# Design review: a minibinder for a Microbacterium tetratricopeptide repeat protein

Target, a tetratricopeptide repeat protein from Microbacterium (possibly a single domain): MTANIGTPQQKVKFQRAHMLVERKAYDKAEVLFREIVEIDPKSMIGCQASVSYGELLTFTDPDAAQAVLEAAVENMEAYPNEEVLDWDRERAAQLLAALAEA

Starting binder, 80 residues: MTLKEKVVKRLEKFYDRQFKKYGGVSDEDKKRFMKIVTKKVDDYIKKNGLKDSPFGERLILSYVLNNPDVKELFEEYVNR

Predicted starting complex, target first:
Amino acid sequence: MTANIGTPQQKVKFQRAHMLVERKAYDKAEVLFREIVEIDPKSMIGCQASVSYGELLTFTDPDAAQAVLEAAVENMEAYPNEEVLDWDRERAAQLLAALAEA
Amino acid sequence: MTLKEKVVKRLEKFYDRQFKKYGGVSDEDKKRFMKIVTKKVDDYIKKNGLKDSPFGERLILSYVLNNPDVKELFEEYVNR
């Protein structure tokens, strides 16, 4: 089974975006997450970036966060046996549950 | 659990599943492999000053799962 992992460009942006969040450079991190998703939102790394992007959005735009996270969950259904997405599926579910309770 | 413990626990589960796809990998080899992975996780957290957050967790997982040295080591153990 061949999974659409994503591109090296998406991977570099992914690691940089998460490091930017760690350094509280949220505006720059959001730009990179959005770019990853725009390149290929249905790739595995695009799905992973959508979960992180959705998480950032929970702080400023909960309706947009919900939409992004729901799309990510749907897109990850293309990879039912890819264990690398286990964390991302769990995190998206946690975030969606938290949004529903807010 | 600490950031290191959360990530290592998840990586243990992931690699246990990967090793099960191959025959002939001993429990000793699996433990040795995970000791090396754990050190890489610890070193990466310290080098980058990573905080206990979901973004930190995701970053470390990506680092390990895409690490060429870890991939080569895994291949050595499963192809012996």
């Amino acid at each position: 089974m061949t999974a659409n992992i994503g591109t090296p460009q998406q991977k570099v942006k992914f690691q940089r975006a998460h490091m930017l969040v760690e350094r509280k450079a949220y505006d720059k991190a959001e730009v990179l997450f959005r770019e990853i998703v725009e390149i290929d939102p249905k790739s595995m790394i695009g799905c992973q970036a959508s979960v992180s992007y959705g998480e950032l959005l929970t702080f400023t735009d909960p309706d947009a966060a919900q939409a992004v996270l729901e799309a990510a969950v749907e897109n990850m259904e293309a990879y039912p046996n890819e264990e690398v997405l286990d964390w991302d599926r769990e995190r998206a579910a946690q975030l969606l549950a938290a949004l529903a309770e807010a | 659990m600490t950031l290191k413990e959360k990530v290592v626990k998840r990586l243990e589960k992931f690699y246990d599943r990967q090793f099960k796809k191959y025959g002939g990998v001993s429990d000793e080899d699996k433990k040795r492999f995970m000791k090396i992975v754990t050190k890489k996780v610890d070193d990466y957290i310290k080098k980058n000053g990573l905080k206990d957050s979901p973004f930190g967790e995701r970053l470390i997982l990506s680092y390990v799962l895409n690490n060429p040295d870890v991939k080569e080591l895994f291949e050595e153990y499963v192809n012996r």

The site on the target was mostly helical. One side ran from Lys11 through Phe14, Gln15, His18 and Met19 to Glu22. The other held Trp87, Val84 and Arg91 among the acidic Glu83, Asp86 and Asp88, with Ser52, Glu55 and Leu56 in between. The binder met this surface mainly through helices 1 and 3 and the loop leading into helix 3.

All structures and binding outcomes here are predictions from modeling, not measurements. Each round made one mutation in the template, meaning the best design so far, and was judged against it.

## Round 1: alanine in place of Arg17

Arg17, in binder helix 1, lay against the target's Glu83 and formed a salt bridge with Asp86. With alanine there, predicted affinity decreased, and the template stayed as it was. Ala17 still touched Glu83 but lost the salt bridge, suggesting that this acidic patch favors a long, positive side chain.

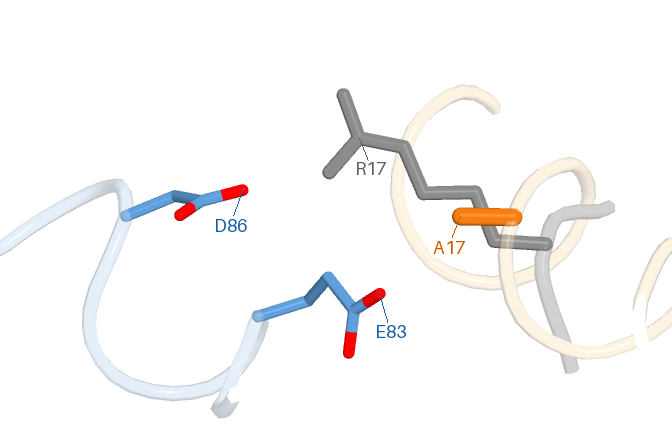
Alanine (orange) in place of the binder's Arg17 (gray), with target residues Glu83 and Asp86 in blue. Throughout, dashed lines are the polar contacts of just the one model drawn; the text goes by what most predictions agree on, which may be fewer bonds.

## Round 2: leucine in place of Tyr63

Tyr63, in binder helix 3, only grazed the target's Gln15. The leucine variant ranked higher and became the template. Leu63 settled against Gln15, and the binder's Asn66 gained a hydrogen bond to the target's Lys11, although binder Lys71 also came near that like charge. The smaller side chain may have let this end of the helix fit more closely.

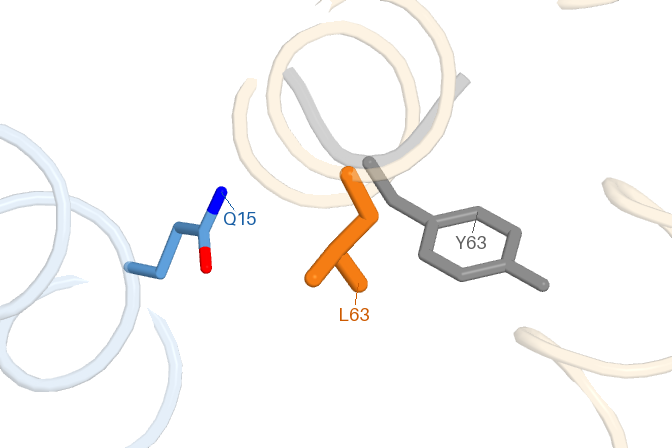
Leucine in place of Tyr63, beside the target's Gln15.

## Round 3: aspartate in place of Asn66

Asn66, further along binder helix 3, now shared a hydrogen bond with the target's Lys11. Aspartate gave a better predicted binder and was carried forward. The hydrogen bond became a salt bridge, so a negative charge of nearly the same shape may have suited the lysine better.

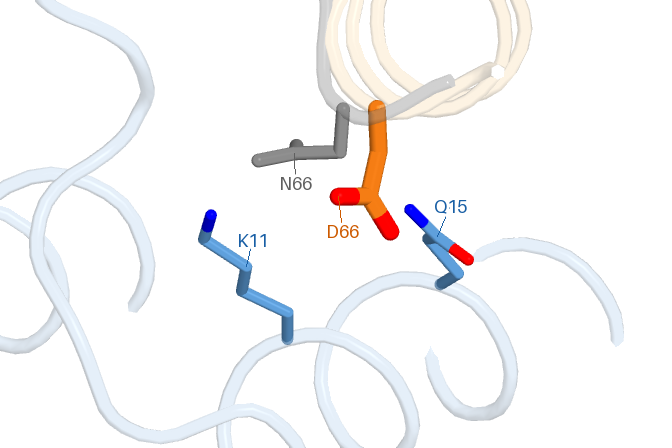
Aspartate in place of Asn66, with the target's Lys11 and Gln15.

## Round 4: tyrosine in place of Pro54

Pro54 began binder helix 3 and rested on the target's Glu55, Trp87 and Arg91. Tyrosine left the ranking about the same and was not kept. It touched Arg91 and hydrogen bonded to the backbone of Trp87, while binder Leu11 and Phe14 also reached that tryptophan. However, binder Glu57 lost its hold on Trp87, so gains and losses may have canceled.

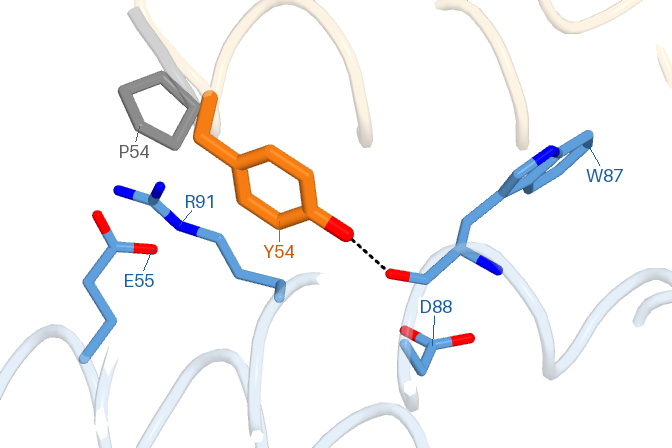
Tyrosine in place of Pro54, with the target's Glu55, Trp87, Asp88 and Arg91.

## Round 5: tyrosine in place of Lys51

Lys51, in the binder loop before helix 3, had little contact with the target's Glu22. Predicted affinity was essentially unchanged with tyrosine, so lysine stayed. The ring only brushed the target's Glu22 and Lys24, probably too lightly to matter.

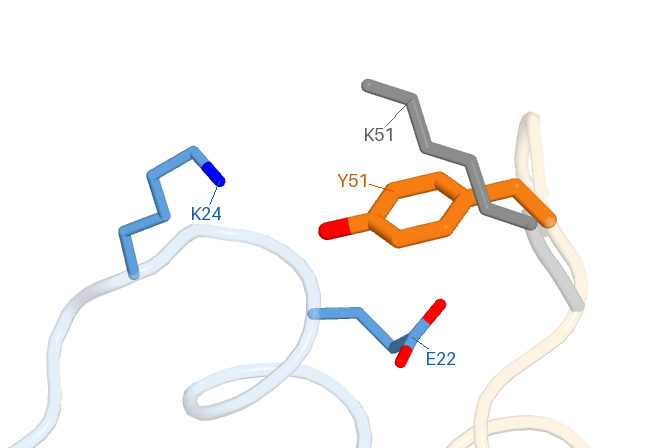
Tyrosine in place of Lys51, near the target's Glu22 and Lys24.

## Round 6: phenylalanine in place of Arg10

Arg10, in binder helix 1, lay on the target's Trp87 and formed a salt bridge with Glu90. Predicted affinity increased with phenylalanine, and this design became the template. Phe10 packed against Asp86 and Trp87, while binder Pro54 lost contact with that tryptophan. An aromatic ring beside the indole was apparently worth more than the lost salt bridge, which may have been weakened by exposure to water.

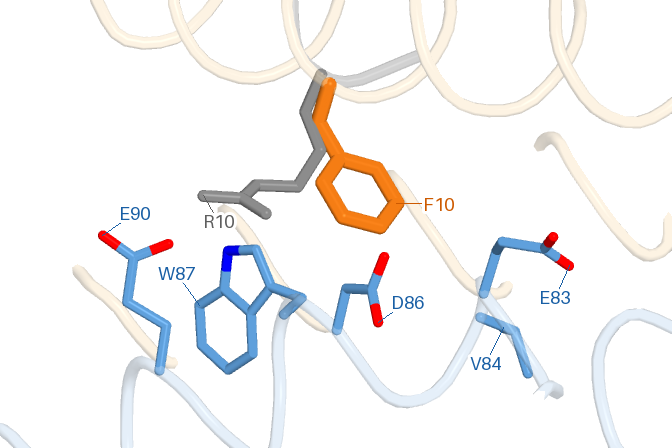
Phenylalanine in place of Arg10, with the target's Asp86, Trp87 and Glu90.

## Round 7: valine in place of Phe14

The binder's Phe14, in helix 1, covered the target's Glu83 and Val84. The valine variant ranked about level with the template and was set aside. Val14 reached the same residues, suggesting that a smaller hydrophobic group was enough.

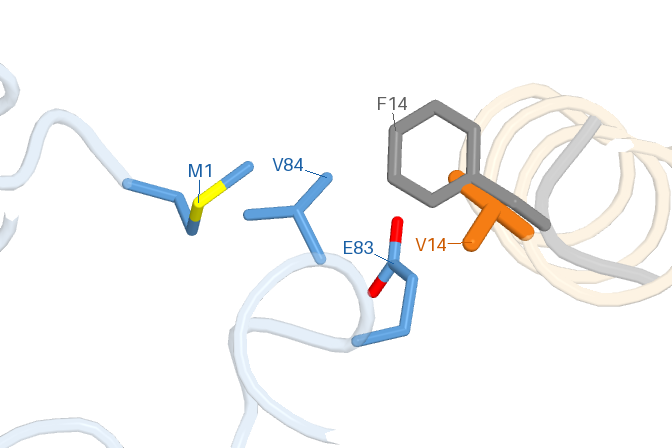
Valine in place of the binder's Phe14, against the target's Glu83 and Val84.

## Round 8: asparagine in place of Asp16

Asp16, in binder helix 1, had no lasting contact with the target. Asparagine made no appreciable difference to the ranking and was not adopted. It too stayed clear of the target, which probably explains why removing the charge mattered little.

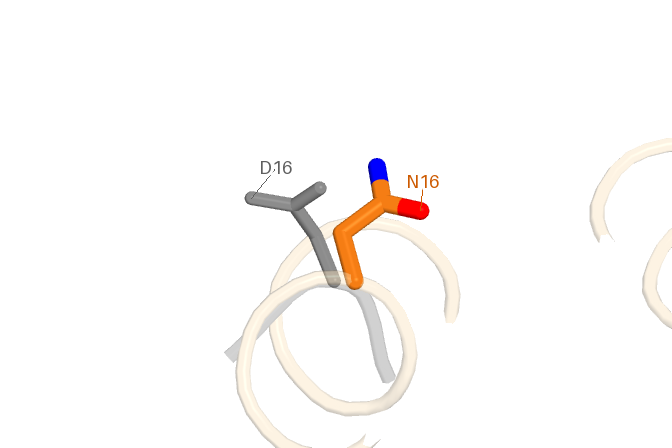
Asparagine in place of Asp16, with no target residue close enough to show.

## Round 9: tyrosine in place of Glu57

Glu57, in binder helix 3, both leaned on the target's Trp87 and hydrogen bonded to it. The tyrosine variant ranked far worse and was dropped. Tyr57 still touched Trp87, but without the hydrogen bond. Binder Leu61 lost contact with the tryptophan, Pro54 regained it, and Phe10 shifted from the target's Asp86 to Val84. The bulky ring probably disturbed the packing around Trp87.

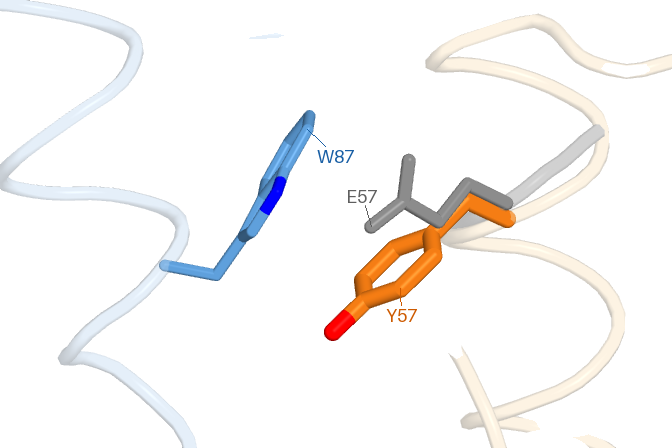
Tyrosine in place of Glu57, beside the target's Trp87.

## Round 10: leucine in place of Glu57

The same binder glutamate, with its hydrogen bond to the target's Trp87, was next changed to leucine. This mutation was expected to hurt binding, so glutamate remained. Leu57 packed against Trp87 without rearranging its neighbors, but could not hydrogen bond. Both replacements thus pointed to the value of that bond, with tyrosine perhaps paying extra for its bulk.

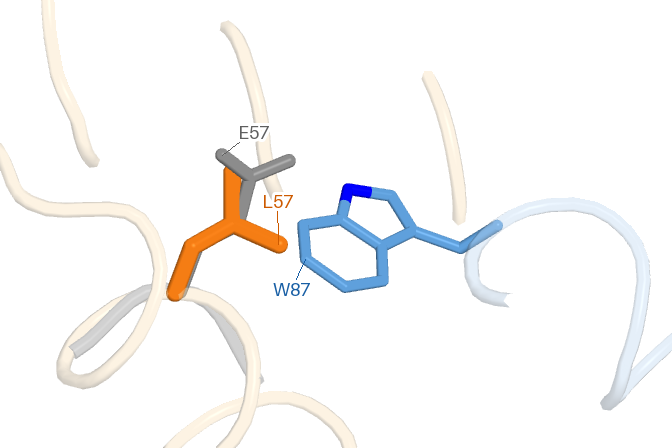
Leucine in place of Glu57, beside the target's Trp87.

## Round 11: glycine in place of Leu59

Leu59, in binder helix 3, nestled against the target's Gln15, His18 and Met19. Predicted affinity decreased sharply with glycine, and the template was unchanged. Gly59 scarcely reached His18. Nearby, binder Asn48 moved from the target's Met19 to Glu22, and binder Ser53 lost its hydrogen bond to Glu22. Removing the side chain likely left a gap, and glycine may also have loosened the helix.

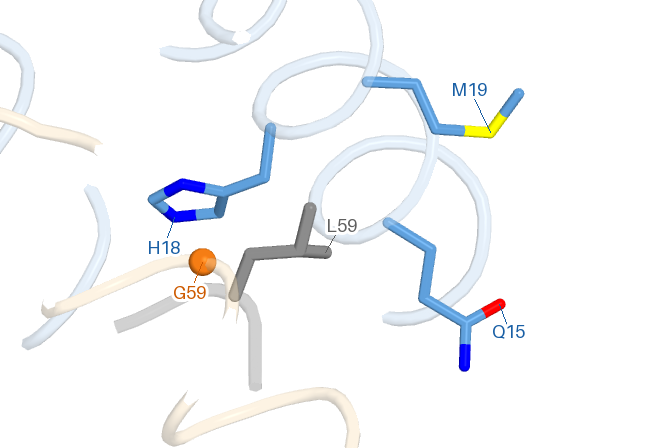
Glycine in place of Leu59, facing the target's Gln15, His18 and Met19.

## Round 12: asparagine in place of Asp66

The binder's Asp66 touched the target's Lys11 and formed a salt bridge with it. Restoring asparagine, now with Phe10 present, gave a comparable predicted binder, and aspartate was retained. Asn66 only skimmed Lys11 and Gln15. The contacts do not explain why losing the salt bridge cost so little, which leaves the benefit seen in round 3 uncertain.

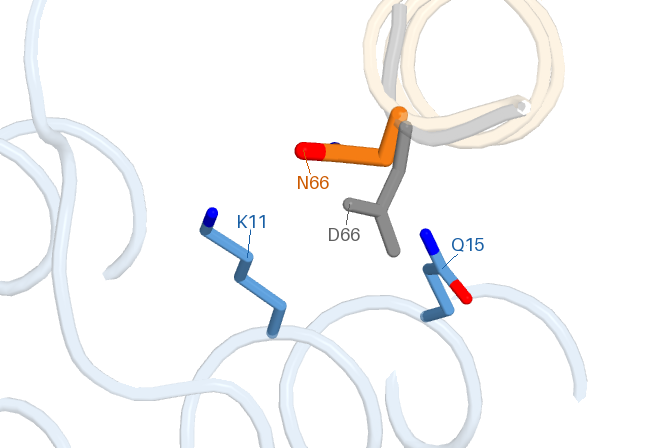
Asparagine in place of Asp66, with the target's Lys11 and Gln15.

## Round 13: proline in place of Lys21

Lys21, in binder helix 1, formed a salt bridge with the target's Glu83. Proline produced a much poorer predicted binder and was discarded. Pro21 made no lasting contact, and binder Arg58 shifted off the target's Phe14, pairing with Glu55 but approaching the like-charged Arg91. Proline both removes the charge and tends to disrupt helices, and this round could not separate those effects.

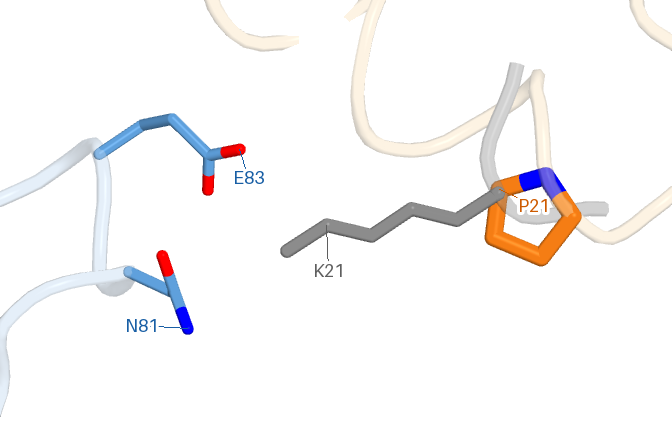
Proline in place of Lys21, near the target's Asn81 and Glu83.

## Round 14: methionine in place of Arg58

Arg58, in binder helix 3, lay among the target's Phe14, His18 and Trp87 and formed a salt bridge with Asp88. With methionine the design ranked far lower and was not kept. The modeled complex was too uncertain for its contacts to be read. Methionine is long but uncharged, so arginine's charge may have helped to position the binder.

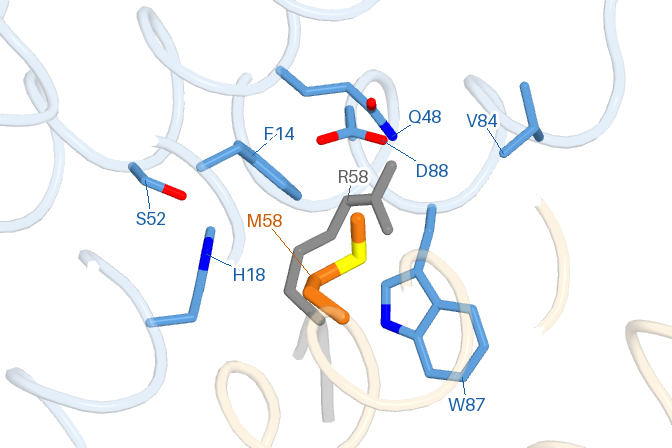
Methionine in place of Arg58, with the target's Phe14, His18, Trp87 and Asp88.

## Round 15: tyrosine in place of Leu59

The binder's Leu59, seated on the target's Gln15, His18 and Met19, was now exchanged for tyrosine. Predicted affinity decreased, and leucine stayed. Tyr59 touched the same residues, but binder Leu63 lost contact with Gln15. Together with the glycine result, this suggested a space that needed filling yet was crowded by a large ring.

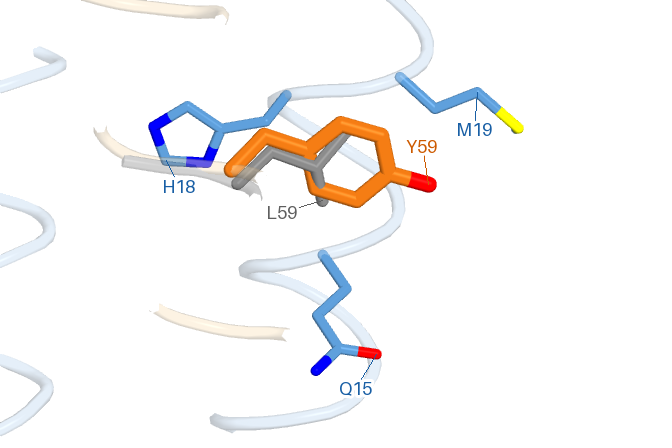
Tyrosine in place of Leu59, against the target's Gln15, His18 and Met19.

## Round 16: threonine in place of Arg58

The binder's Arg58, which reached past the target's aromatic residues to Asp88, was changed to threonine. The variant ranked lower and was not carried forward. Thr58 still touched the target's Phe14 and His18 and hydrogen bonded to Trp87, while binder Glu57 lost its own bond to that residue. Neither replacement could supply the salt bridge to Asp88, a likely shared cost. Threonine's hydrogen bond may explain its smaller loss.

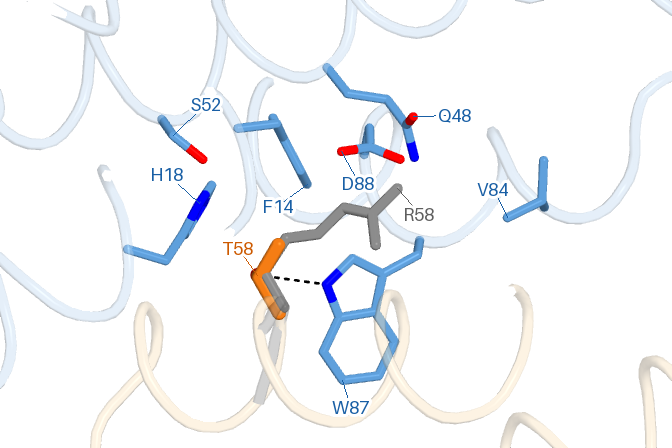
Threonine in place of Arg58, with the target's Phe14, His18, Trp87 and Asp88.

## The final design

The best design was the template from round 6, with phenylalanine in place of Arg10, leucine in place of Tyr63 and aspartate in place of Asn66. It ranked far better than the starting binder, and its interface was predicted with confidence.

Final binder: MTLKEKVVKFLEKFYDRQFKKYGGVSDEDKKRFMKIVTKKVDDYIKKNGLKDSPFGERLILSLVLDNPDVKELFEEYVNR

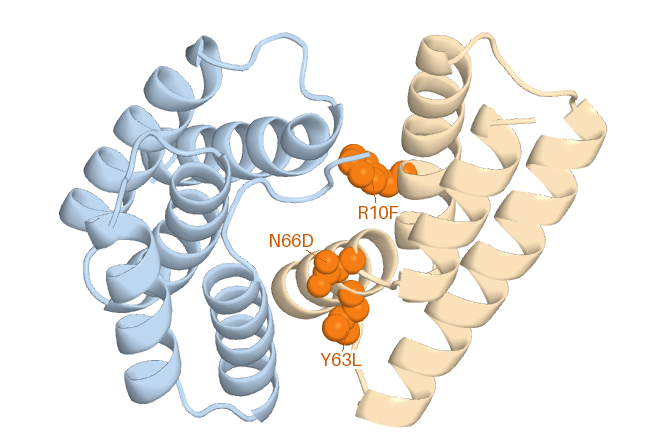
The final complex, with the target in pale blue, the binder in pale orange and the side chains that differ from the start as orange spheres.

## What this target wants from a binder

The predictions favored surrounding the target's Trp87 with complementary binder side chains: an aromatic ring at position 10, a hydrogen-bonding glutamate at 57, and an arginine at 58 that also reached Asp88. They favored positive residues at binder positions 17 and 21, facing the target's Asp86 and Glu83, though the evidence at 21 came only from proline. Along the target's Gln15, His18 and Met19, medium-sized leucines at 59 and 63 ranked better than tyrosines. Aspartate at 66, opposite the target's Lys11, was a less certain preference.

Binder positions 14, 16, 51 and 54 tolerated the mutations tried. Binder Phe55 and the hydrogen bonds from Ser53 and Gly56 to the target's Glu22 also belonged to the modeled interface, but those positions were never mutated. The largest predicted losses, and so the changes to avoid first, came from proline at 21, tyrosine at 57, methionine at 58 and glycine at 59.